How does a small helical protein grip a surface of β-strands and loops where greasy side chains lie among charged ones? It has to cover the hydrophobic groups without stranding the polar ones away from water. That is the problem posed by our target, a DUF1934 domain-containing protein from Pullulanibacillus.

The target sequence: MESQITVDIRLKSEMKAADMPLERTLLHTKGLLNIKDDVYYLRYQEEVEGVGSAHHTIKIKGDEALILRRGPVALRQPLKLGESLEGTYKSPVGNMQTVTHMNKCLVNWQGSKKSGYFVLGYQLSMQGQAIGQFTLTFKLREAKQ

The starting binder, a 63-residue minibinder: NIFEKFTKAAKEIAESDNDEKLLPLLIAIGDMVVFSLGSENAERTFDFFEKLAKKIVEERKKK

Predicted complex (target, then binder):
């Protein structure tokens, strides 16, 4: 069974690095949610001032996920709960290996209410340099019209 | 644009170190900070990046 829903997205992005205070941001936007055979595909765009559009795809299946970013830079980051997985970050200054260790993967979608949330939490390193813990919380609701 | 500000700071922070891989790494970290925290609060996002980059450089010098 396959469905496609236009959703309002409230994305909370949290980053904790070393001894630094937790940094949190909020993004409110619209996107598309596709659901096929218990696989969730969330697509949205983010306008980055002075640069242009970043295109985001989040795929979640069970305890596995994939973060894709396209635009001024590119990211392909597979995630699996409890495991460290390699990804690729591509930019004008070169390609870099990323490594994630996912420690949170939650999916709650209430089909009758056409609303829910996704949570992805992971430690990130780039080229062997530890960066920090990232937590993405997507609150989703069917958009009107 | 915010990426130009981040790149300038990365160059200044990396300038005191002879590690040729440091500058591209700091630029990539800056990009990840922008895409993870957004550009809406540019001064906070830049302050976070600058502190992180300096901590990374200090950690590498202790080796």
């Amino acid at each position: 069974m396959e469905s496609q829903i236009t959703v309002d997205i409230r994305l909370k992005s949290e980053m904790k690095a070393a001894d630094m205070p937790l940094e949190r941001t909020l993004l409110h936007t619209k996107g598309l949610l596709n659901i096929k055979d218990d696989v969730y595909y969330l697509r949205y765009q983010e306008e980055v001032e002075g640069v242009g559009s970043a295109h985001h795809t989040i795929k979640i299946k069970g305890d596995e996920a994939l973060i894709l970013r396209r635009g001024p830079v590119a990211l392909r980051q597979p995630l699996k709960l409890g495991e460290s997985l390699e990804g690729t970050y591509k930019s004008p200054v070169g390609n870099m290996q990323t490594v994630t260790h996912m420690n949170k993967c939650l999916v709650n979608w209430q089909g009758s209410k056409k609303s829910g949330y996704f949570v992805l939490g992971y430690q990130l390193s780039m080229q062997g340099q530890a960066i920090g813990q990232f937590t993405l919380t997507f609150k989703l609701r069917e958009a009107k019209q | 644009n915010i990426f130009e500000k981040f790149t300038k700071a990365a160059k200044e922070i990396a300038e005191s170190d002879n590690d040729e891989k440091l500058l591209p790494l700091l630029i990539a970290i800056g990009d990840m900070v922008v895409f993870s925290l957004g550009s809406e609060n540019a001064e906070r996002t830049f302050d976070f990046f600058e502190k992180l980059a300096k901590k990374i450089v200090e950690e590498r010098k202790k080796k």

Every structure and binding effect here is computed, and none is measured. Each trial alters the binder and is compared with the reference, the best design up to that point.

## Trial 1: Position 29

Ile29, in the binder's second helix, rests against the target's Ile131. Does changing Ile29 to Val damage the interface? No, binding likely holds. Valine only grazes the target's Met126 and Ile131, while binder Glu59 gains a hydrogen bond to target Gln129. The extra carbon seems dispensable, but a tie leaves the reference as it is.

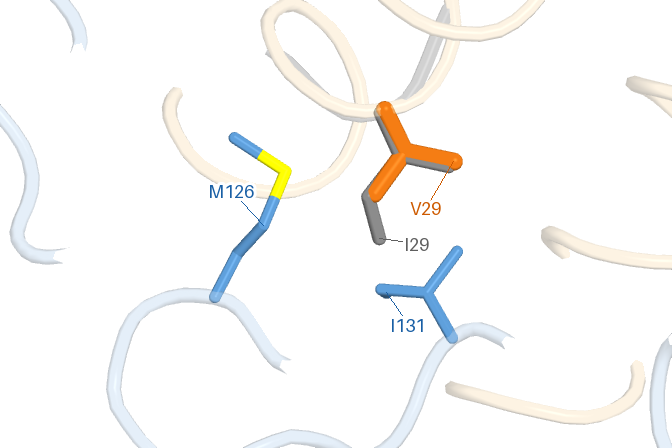
Ile29 to Val beside the target's Met126 and Ile131, with the old side chain gray, the new one orange and target residues blue. Each close-up shows one of several predicted models, with close polar atoms joined by dashes; only those that persist from model to model count as bonds in the text.

## Trial 2: Positions 48, 52 and 56

In the third helix, Phe48 touches the target's Met15, Met20 and Glu23, Leu52 touches Met20, and Ile56 touches Gln129. If we change Phe48 to Leu, Leu52 to Ile and Ile56 to Val, which way does binding move? Downward, most likely. The complex cannot be modelled reliably, so we can neither read new contacts nor blame one change.

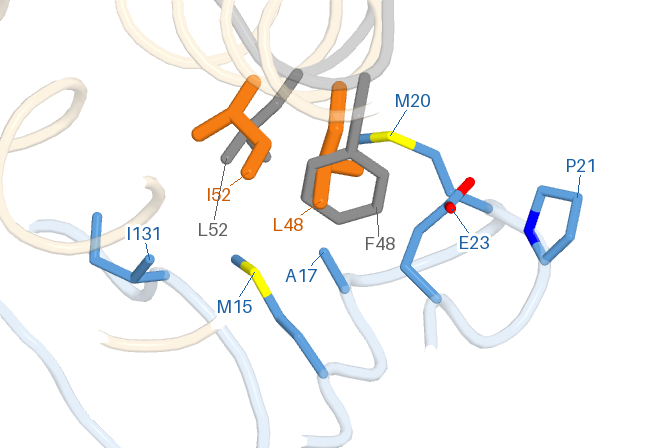
Phe48 to Leu and Leu52 to Ile, with the target's Met15, Met20, Glu23 and Ile131.

## Trial 3: Position 51

Lys51, also in the third helix, lies against the target's Met20. Does Lys51 to Glu strengthen the hold? No, predicted binding stays roughly where it was, and the change is set aside. Glutamate touches Met20 too, so the contact probably depends on the side chain's carbon stem more than its charge.

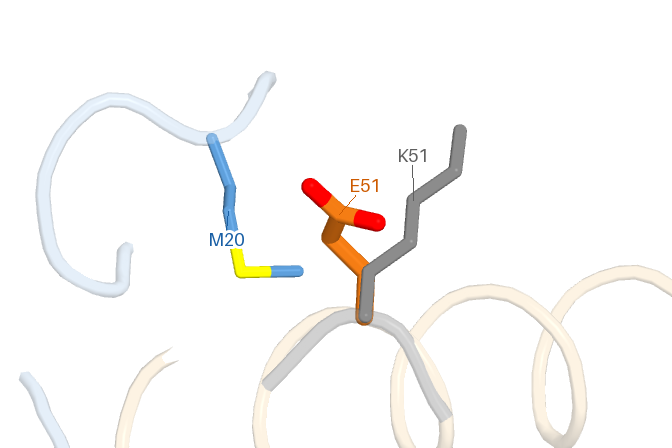
Lys51 to Glu beside the target's Met20.

## Trial 4: Positions 1, 35 and 51

Asn1, at the binder's tip, touches the target's Gly50. Phe35 in the second helix meets target Ala54, Arg69, Pro72 and Val73, and Lys51 meets Met20. Is binding worse or better with Asn1 to His, Phe35 to Ser and Lys51 to Met? Worse, by prediction, and no trustworthy pose emerges. Losing the hydrophobic ring is a plausible cause, though this trial cannot separate the changes.

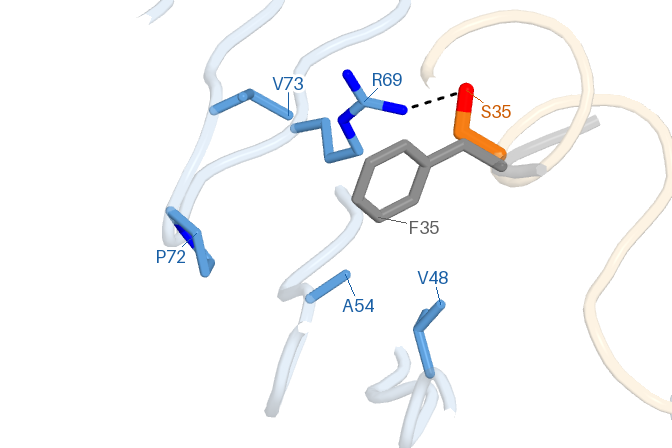
Phe35 to Ser among the target's Val48, Ala54, Arg69, Pro72 and Val73.

## Trial 5: Position 39

Ser39, in the loop after the second helix, brushes the target's Val48 and Glu49. Does the binder bind better with Ser39 to Arg? No, it is predicted to bind worse. Yet arginine lies against target Glu46 and Val48 and forms a salt bridge with Glu46. Perhaps an exposed ion pair cannot repay the cost of immobilizing such a long side chain.

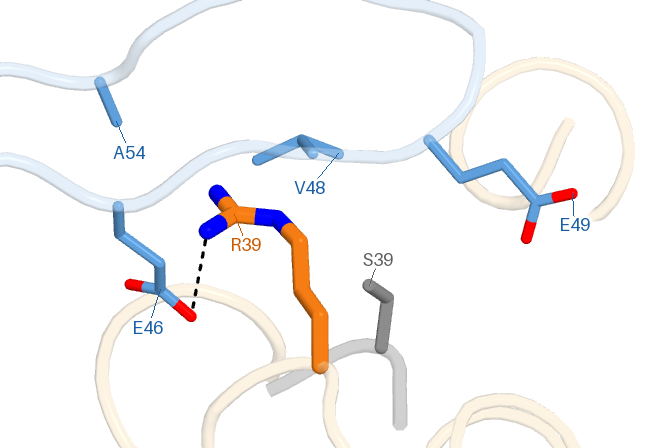
Ser39 to Arg near the target's Glu46, Val48 and Glu49.

## Trial 6: Position 56

Ile56 leans on the target's Gln129. Does Ile56 to Ala harm the interface? Yes, binding likely suffers badly, and the binder's placement becomes uncertain. One modest contact hardly explains that, so isoleucine may also brace the binder's own helices.

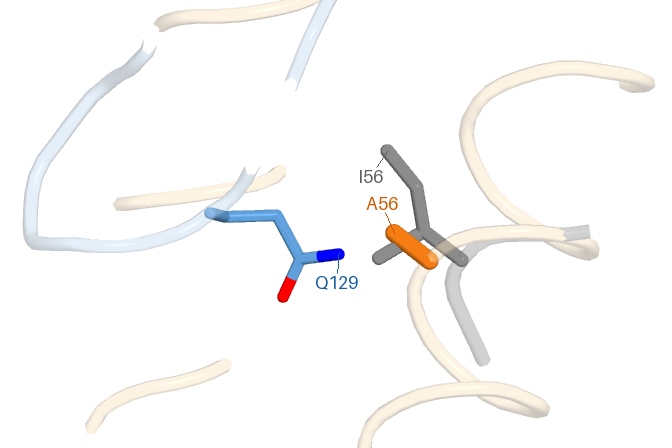
Ile56 to Ala beside the target's Gln129.

## Trial 7: Position 56 again

Suppose we keep the size of the side chain touching target Gln129 and change Ile56 to Leu. Where does binding go? Most likely down. Leucine still reaches Gln129, and binder Arg44 gains a hydrogen bond to the backbone of target Arg24. But binder Leu25 and Leu37 lose the target's Met126 and Thr25, respectively. Branching at this position may influence how the whole binder sits.

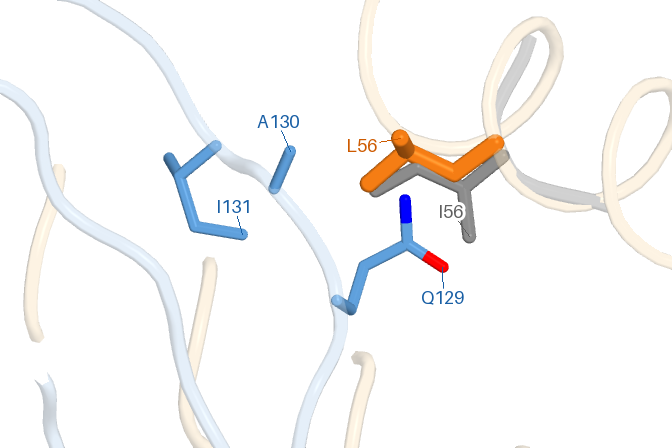
Ile56 to Leu with the target's Gln129, Ala130 and Ile131.

## Trial 8: Positions 29, 36 and 51

Ser36, near the end of the second helix, makes a backbone hydrogen bond with the target's Ser13 and touches Phe134. Ile29 and Lys51 still meet target Ile131 and Met20. Do Ile29 to Val, Ser36 to Thr and Lys51 to Glu together strengthen the hold? Yes, predicted binding strengthens, and all three enter the reference.

Threonine keeps serine's contacts and adds target Met15. Binder Met32 now reaches target Phe134, Arg44 settles against Glu23, and Glu59 hydrogen-bonds to Gln129. The other two changes are each neutral alone, which points to threonine's extra methyl group, although a joint effect remains possible.

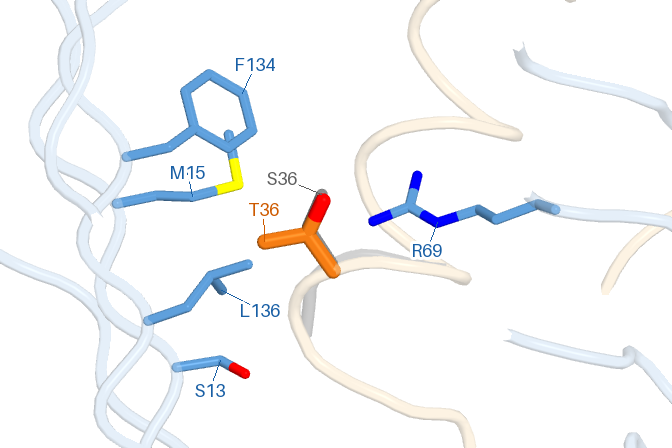
Ser36 to Thr among the target's Ser13, Met15, Arg69 and Phe134.

## Trial 9: A ring at position 56

Ile56 still rests on the target's Gln129. Is binding worse or better with Ile56 to Trp? Far worse, the prediction says. Tryptophan touches both Gln129 and Ile131 of the target, but binder Met32 loses target Phe134 and Arg44 loosens against Glu23. With smaller, equal and larger replacements all faring poorly, this position seems to need a particular shape.

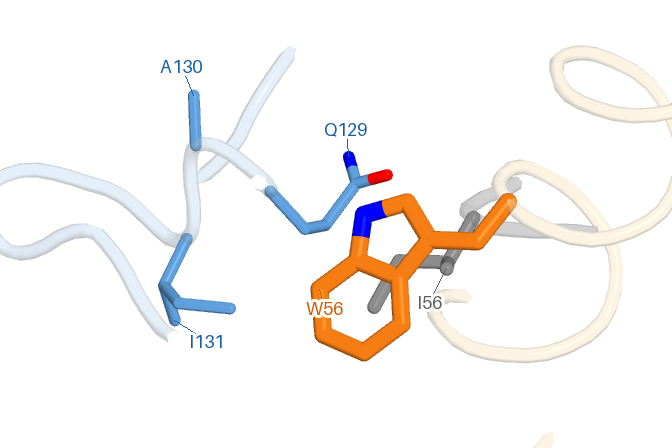
Ile56 to Trp with the target's Gln129, Ala130 and Ile131.

## Trial 10: Position 39 again

Ser39 now skims the target strand from Glu46 to Glu49. Does the binder bind better with Ser39 to Thr? Yes, better in the prediction, and the reference takes the change. Threonine makes only faint contact with target Glu47, Val48 and Glu49, so contacts do not explain the gain. Its short, branched side chain may steady the loop in a way arginine cannot.

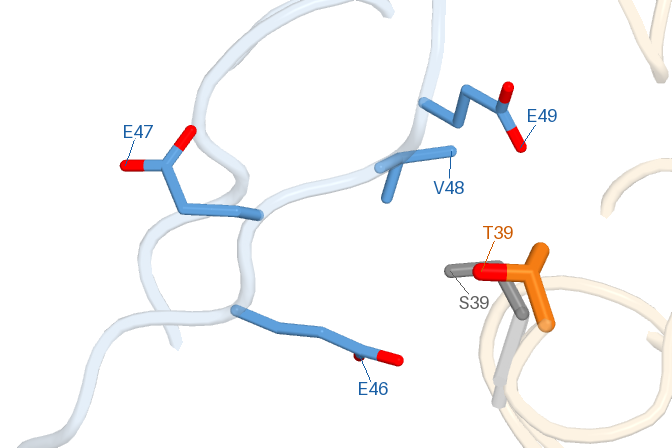
Ser39 to Thr along the target's Glu46, Glu47, Val48 and Glu49.

## Trial 11: Positions 1, 25 and 52

Asn1 touches the target's Gly50, Leu25 in the second helix touches Met126 and Gln129, and Leu52 touches Met20. Do Asn1 to Met, Leu25 to Phe and Leu52 to Phe damage the interface? Yes, binding likely suffers greatly.

The old partners remain, while Phe25 adds target Gln127 and Phe52 adds Met15, Ala17 and Ile131. However, binder Met32 and Thr36 lose target Phe134 and Met15, and Lys55 trades its salt bridge with target Asp19 for a backbone hydrogen bond. The added bulk may prop the surfaces apart, though no single change can be blamed.

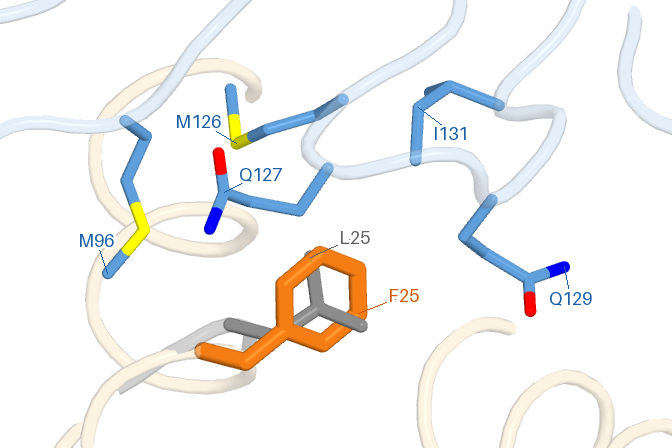
Leu25 to Phe near the target's Met126, Gln127 and Gln129.

## Trial 12: Position 31

Asp31, midway along the second helix, lies against the target's Tyr89 and hydrogen-bonds to it. With Asp31 to Ala, which way does binding move? Sharply downward, most likely. The binder shifts, leaving alanine faintly touching target Met126 and Ile131. Binder Leu25, Ala28 and Met32 lose target Met126, Tyr89 and Leu75, respectively. Hydrogen bonds are directional, so this one probably fixes the helix's position on an otherwise slippery patch.

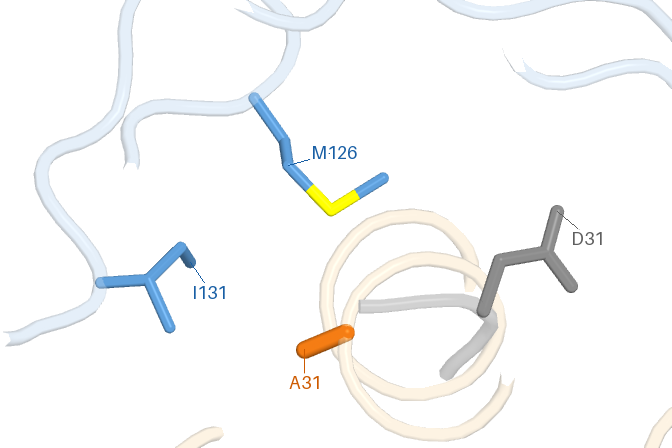
Asp31 to Ala, with the old binder laid onto the new pose, near the target's Met126 and Ile131.

## Trial 13: Position 32

Met32, next along that helix, reaches among the target's Leu75, Leu124, Met126 and Phe134. Does Met32 to Ala strengthen the hold? No, predicted binding gets weaker. Alanine scarcely reaches Met126, and binder Thr36 loses target Met15. A methyl group presumably leaves this hydrophobic pocket underfilled.

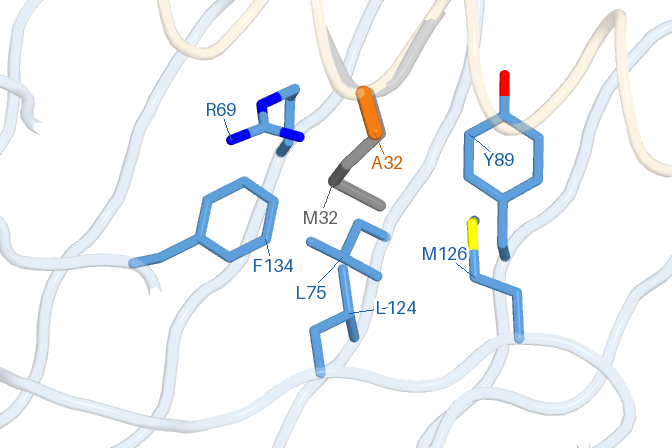
Met32 to Ala among the target's Leu75, Leu124, Met126 and Phe134.

## Trial 14: Positions 24, 48 and 51

Pro24, early in the second helix, grazes the target's Met96. Phe48 covers target Met15, Met20 and Glu23, and Glu51 touches Met20. Is binding worse or better with Pro24 to Glu, Phe48 to Leu and Glu51 to Lys? Much worse, as modelled.

Glu24 meets target Val93 and Lys51 keeps Met20, but Leu48 no longer reaches Met20. Binder Met32, Thr36 and Leu37 also lose contacts. Since lysine and glutamate tie at position 51 in trial 3, suspicion falls on the other two changes, without deciding between them.

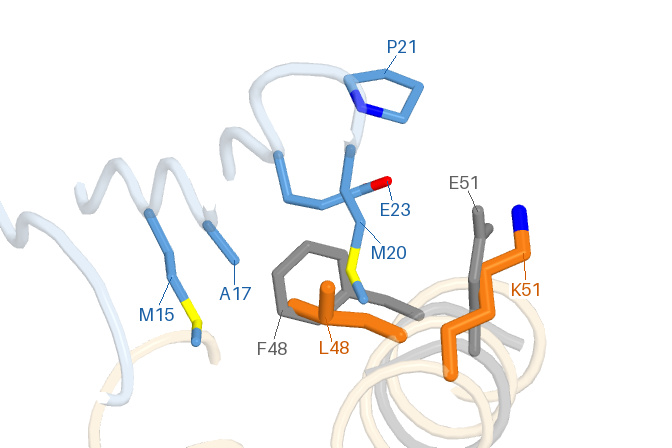
Phe48 to Leu and Glu51 to Lys, with the target's Met15, Met20 and Glu23.

## Trial 15: Position 52

Leu52 sits against Met20 in a target loop. Does the binder bind better with Leu52 to Val? No, it is predicted to bind far worse. Valine only skims target Ala17, Met20 and Ile131, and binder Lys55 loses both Met20 and its salt bridge to Asp19. Leucine's reach probably helps seat this loop against the third helix.

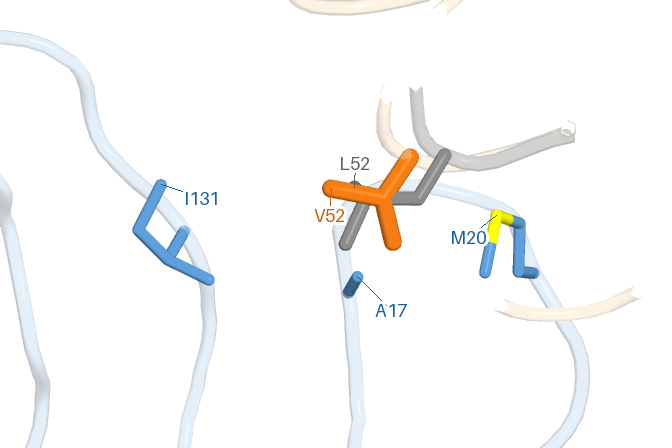
Leu52 to Val near the target's Ala17, Met20 and Ile131.

## Trial 16: Position 38

Gly38, in the binder's loop, lightly touches the target's Glu46. Does Gly38 to Tyr hurt the interface? Yes, binding likely suffers. Tyrosine rests on Glu46 and binder Thr36 gains a hydrogen bond to target Arg69, but Met32 and Thr36 lose target Phe134 and Met15. The turn may need glycine's backbone freedom, or may lack room for a ring.

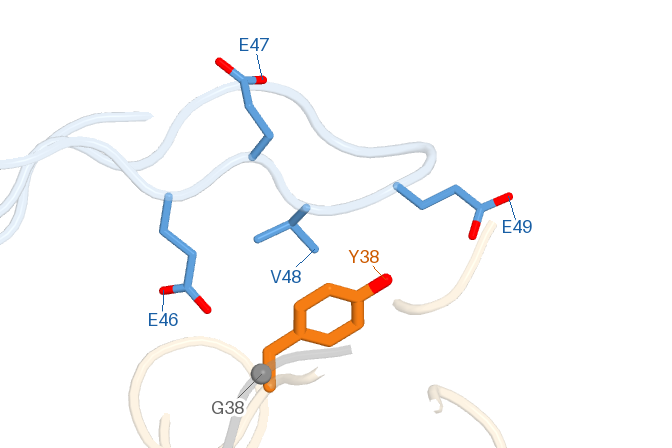
Gly38 to Tyr along the target's Glu46, Glu47, Val48 and Glu49.

## Trial 17: Position 35

Phe35 now contacts the target's Val48, Ala54, Arg69 and Val73. If we change Phe35 to Leu, where does binding go? Upward, most likely, and leucine joins the reference. Of those partners it keeps only Val73, while binder Thr36 gains a hydrogen bond to target Arg69. A smaller side chain that is still hydrophobic may let the helix settle more comfortably.

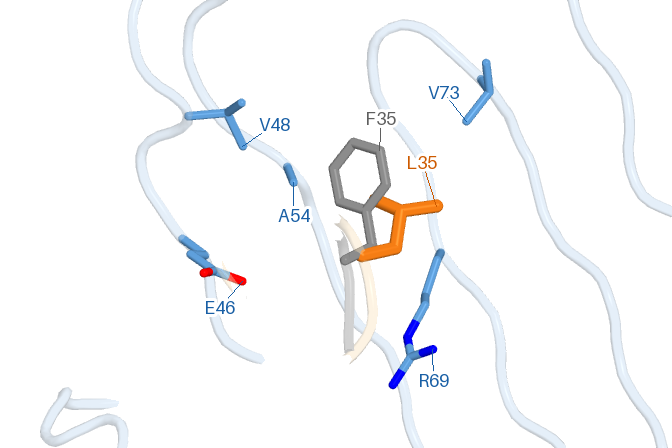
Phe35 to Leu among the target's Val48, Ala54, Arg69 and Val73.

## Trial 18: Position 32 again

Met32 occupies the pocket formed by the target's Leu75, Leu124, Met126 and Phe134. Does Met32 to Ile strengthen the hold? Yes, predicted binding strengthens, and this change is kept.

Isoleucine retains those partners except Phe134. Binder Val29 closes on target Ile131, and Thr39 gains a backbone hydrogen bond with Glu46. Thr36 loses target Met15 and exchanges its hydrogen bond to Arg69 for simple contact, while binder Phe3 leaves target Val48. Isoleucine plausibly supplies the bulk alanine lacks, with less flexibility to give up than methionine.

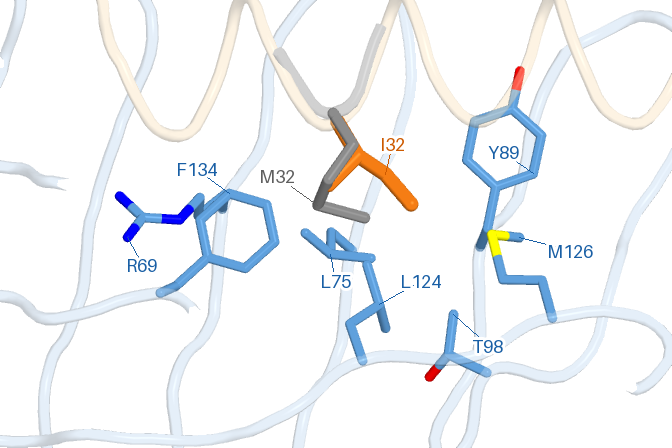
Met32 to Ile among the target's Leu75, Leu124, Met126 and Phe134.

## What the target asks of a binder

The best design overall carries Ile29 to Val, Met32 to Ile, Phe35 to Leu, Ser36 to Thr, Ser39 to Thr and Lys51 to Glu. Its predicted binding is far better than the starting binder's, and its interface is modelled with confidence.

Its sequence: NIFEKFTKAAKEIAESDNDEKLLPLLIAVGDIVVLTLGTENAERTFDFFEELAKKIVEERKKK

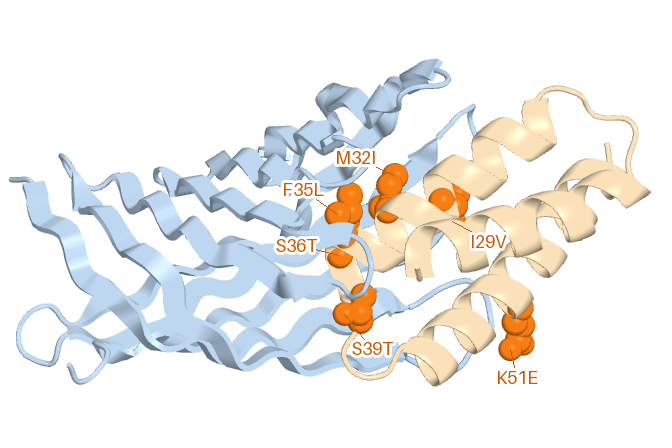
The whole final complex, with the target pale blue, the binder pale orange and side chains that differ from the start as orange spheres.

Along the binder's second helix, the predictions favor Asp31 hydrogen-bonded to target Tyr89, and a compact hydrophobe, Ile32, against target Leu75, Leu124 and Met126. They prefer leucine to phenylalanine at 35, beside target Arg69, and probably threonine at 36, by Ser13 and Phe134. In the following loop they favor glycine at 38 and a short polar residue, Thr39, near target Glu46.

On the third helix, they favor keeping Leu52 against target Met20 and Ile56 against Gln129. Phe48 is also worth preserving, though it is only ever changed alongside others. There is more latitude at position 29, which accepts isoleucine or valine, and at 51, which accepts either charge.

The predictions argue against trimming positions 31, 32, 52 or 56, and against adding bulk at 38, 39 or 56. Larger side chains here often gain contacts of their own while displacing others, so what this target appears to reward is a close fit across the whole interface.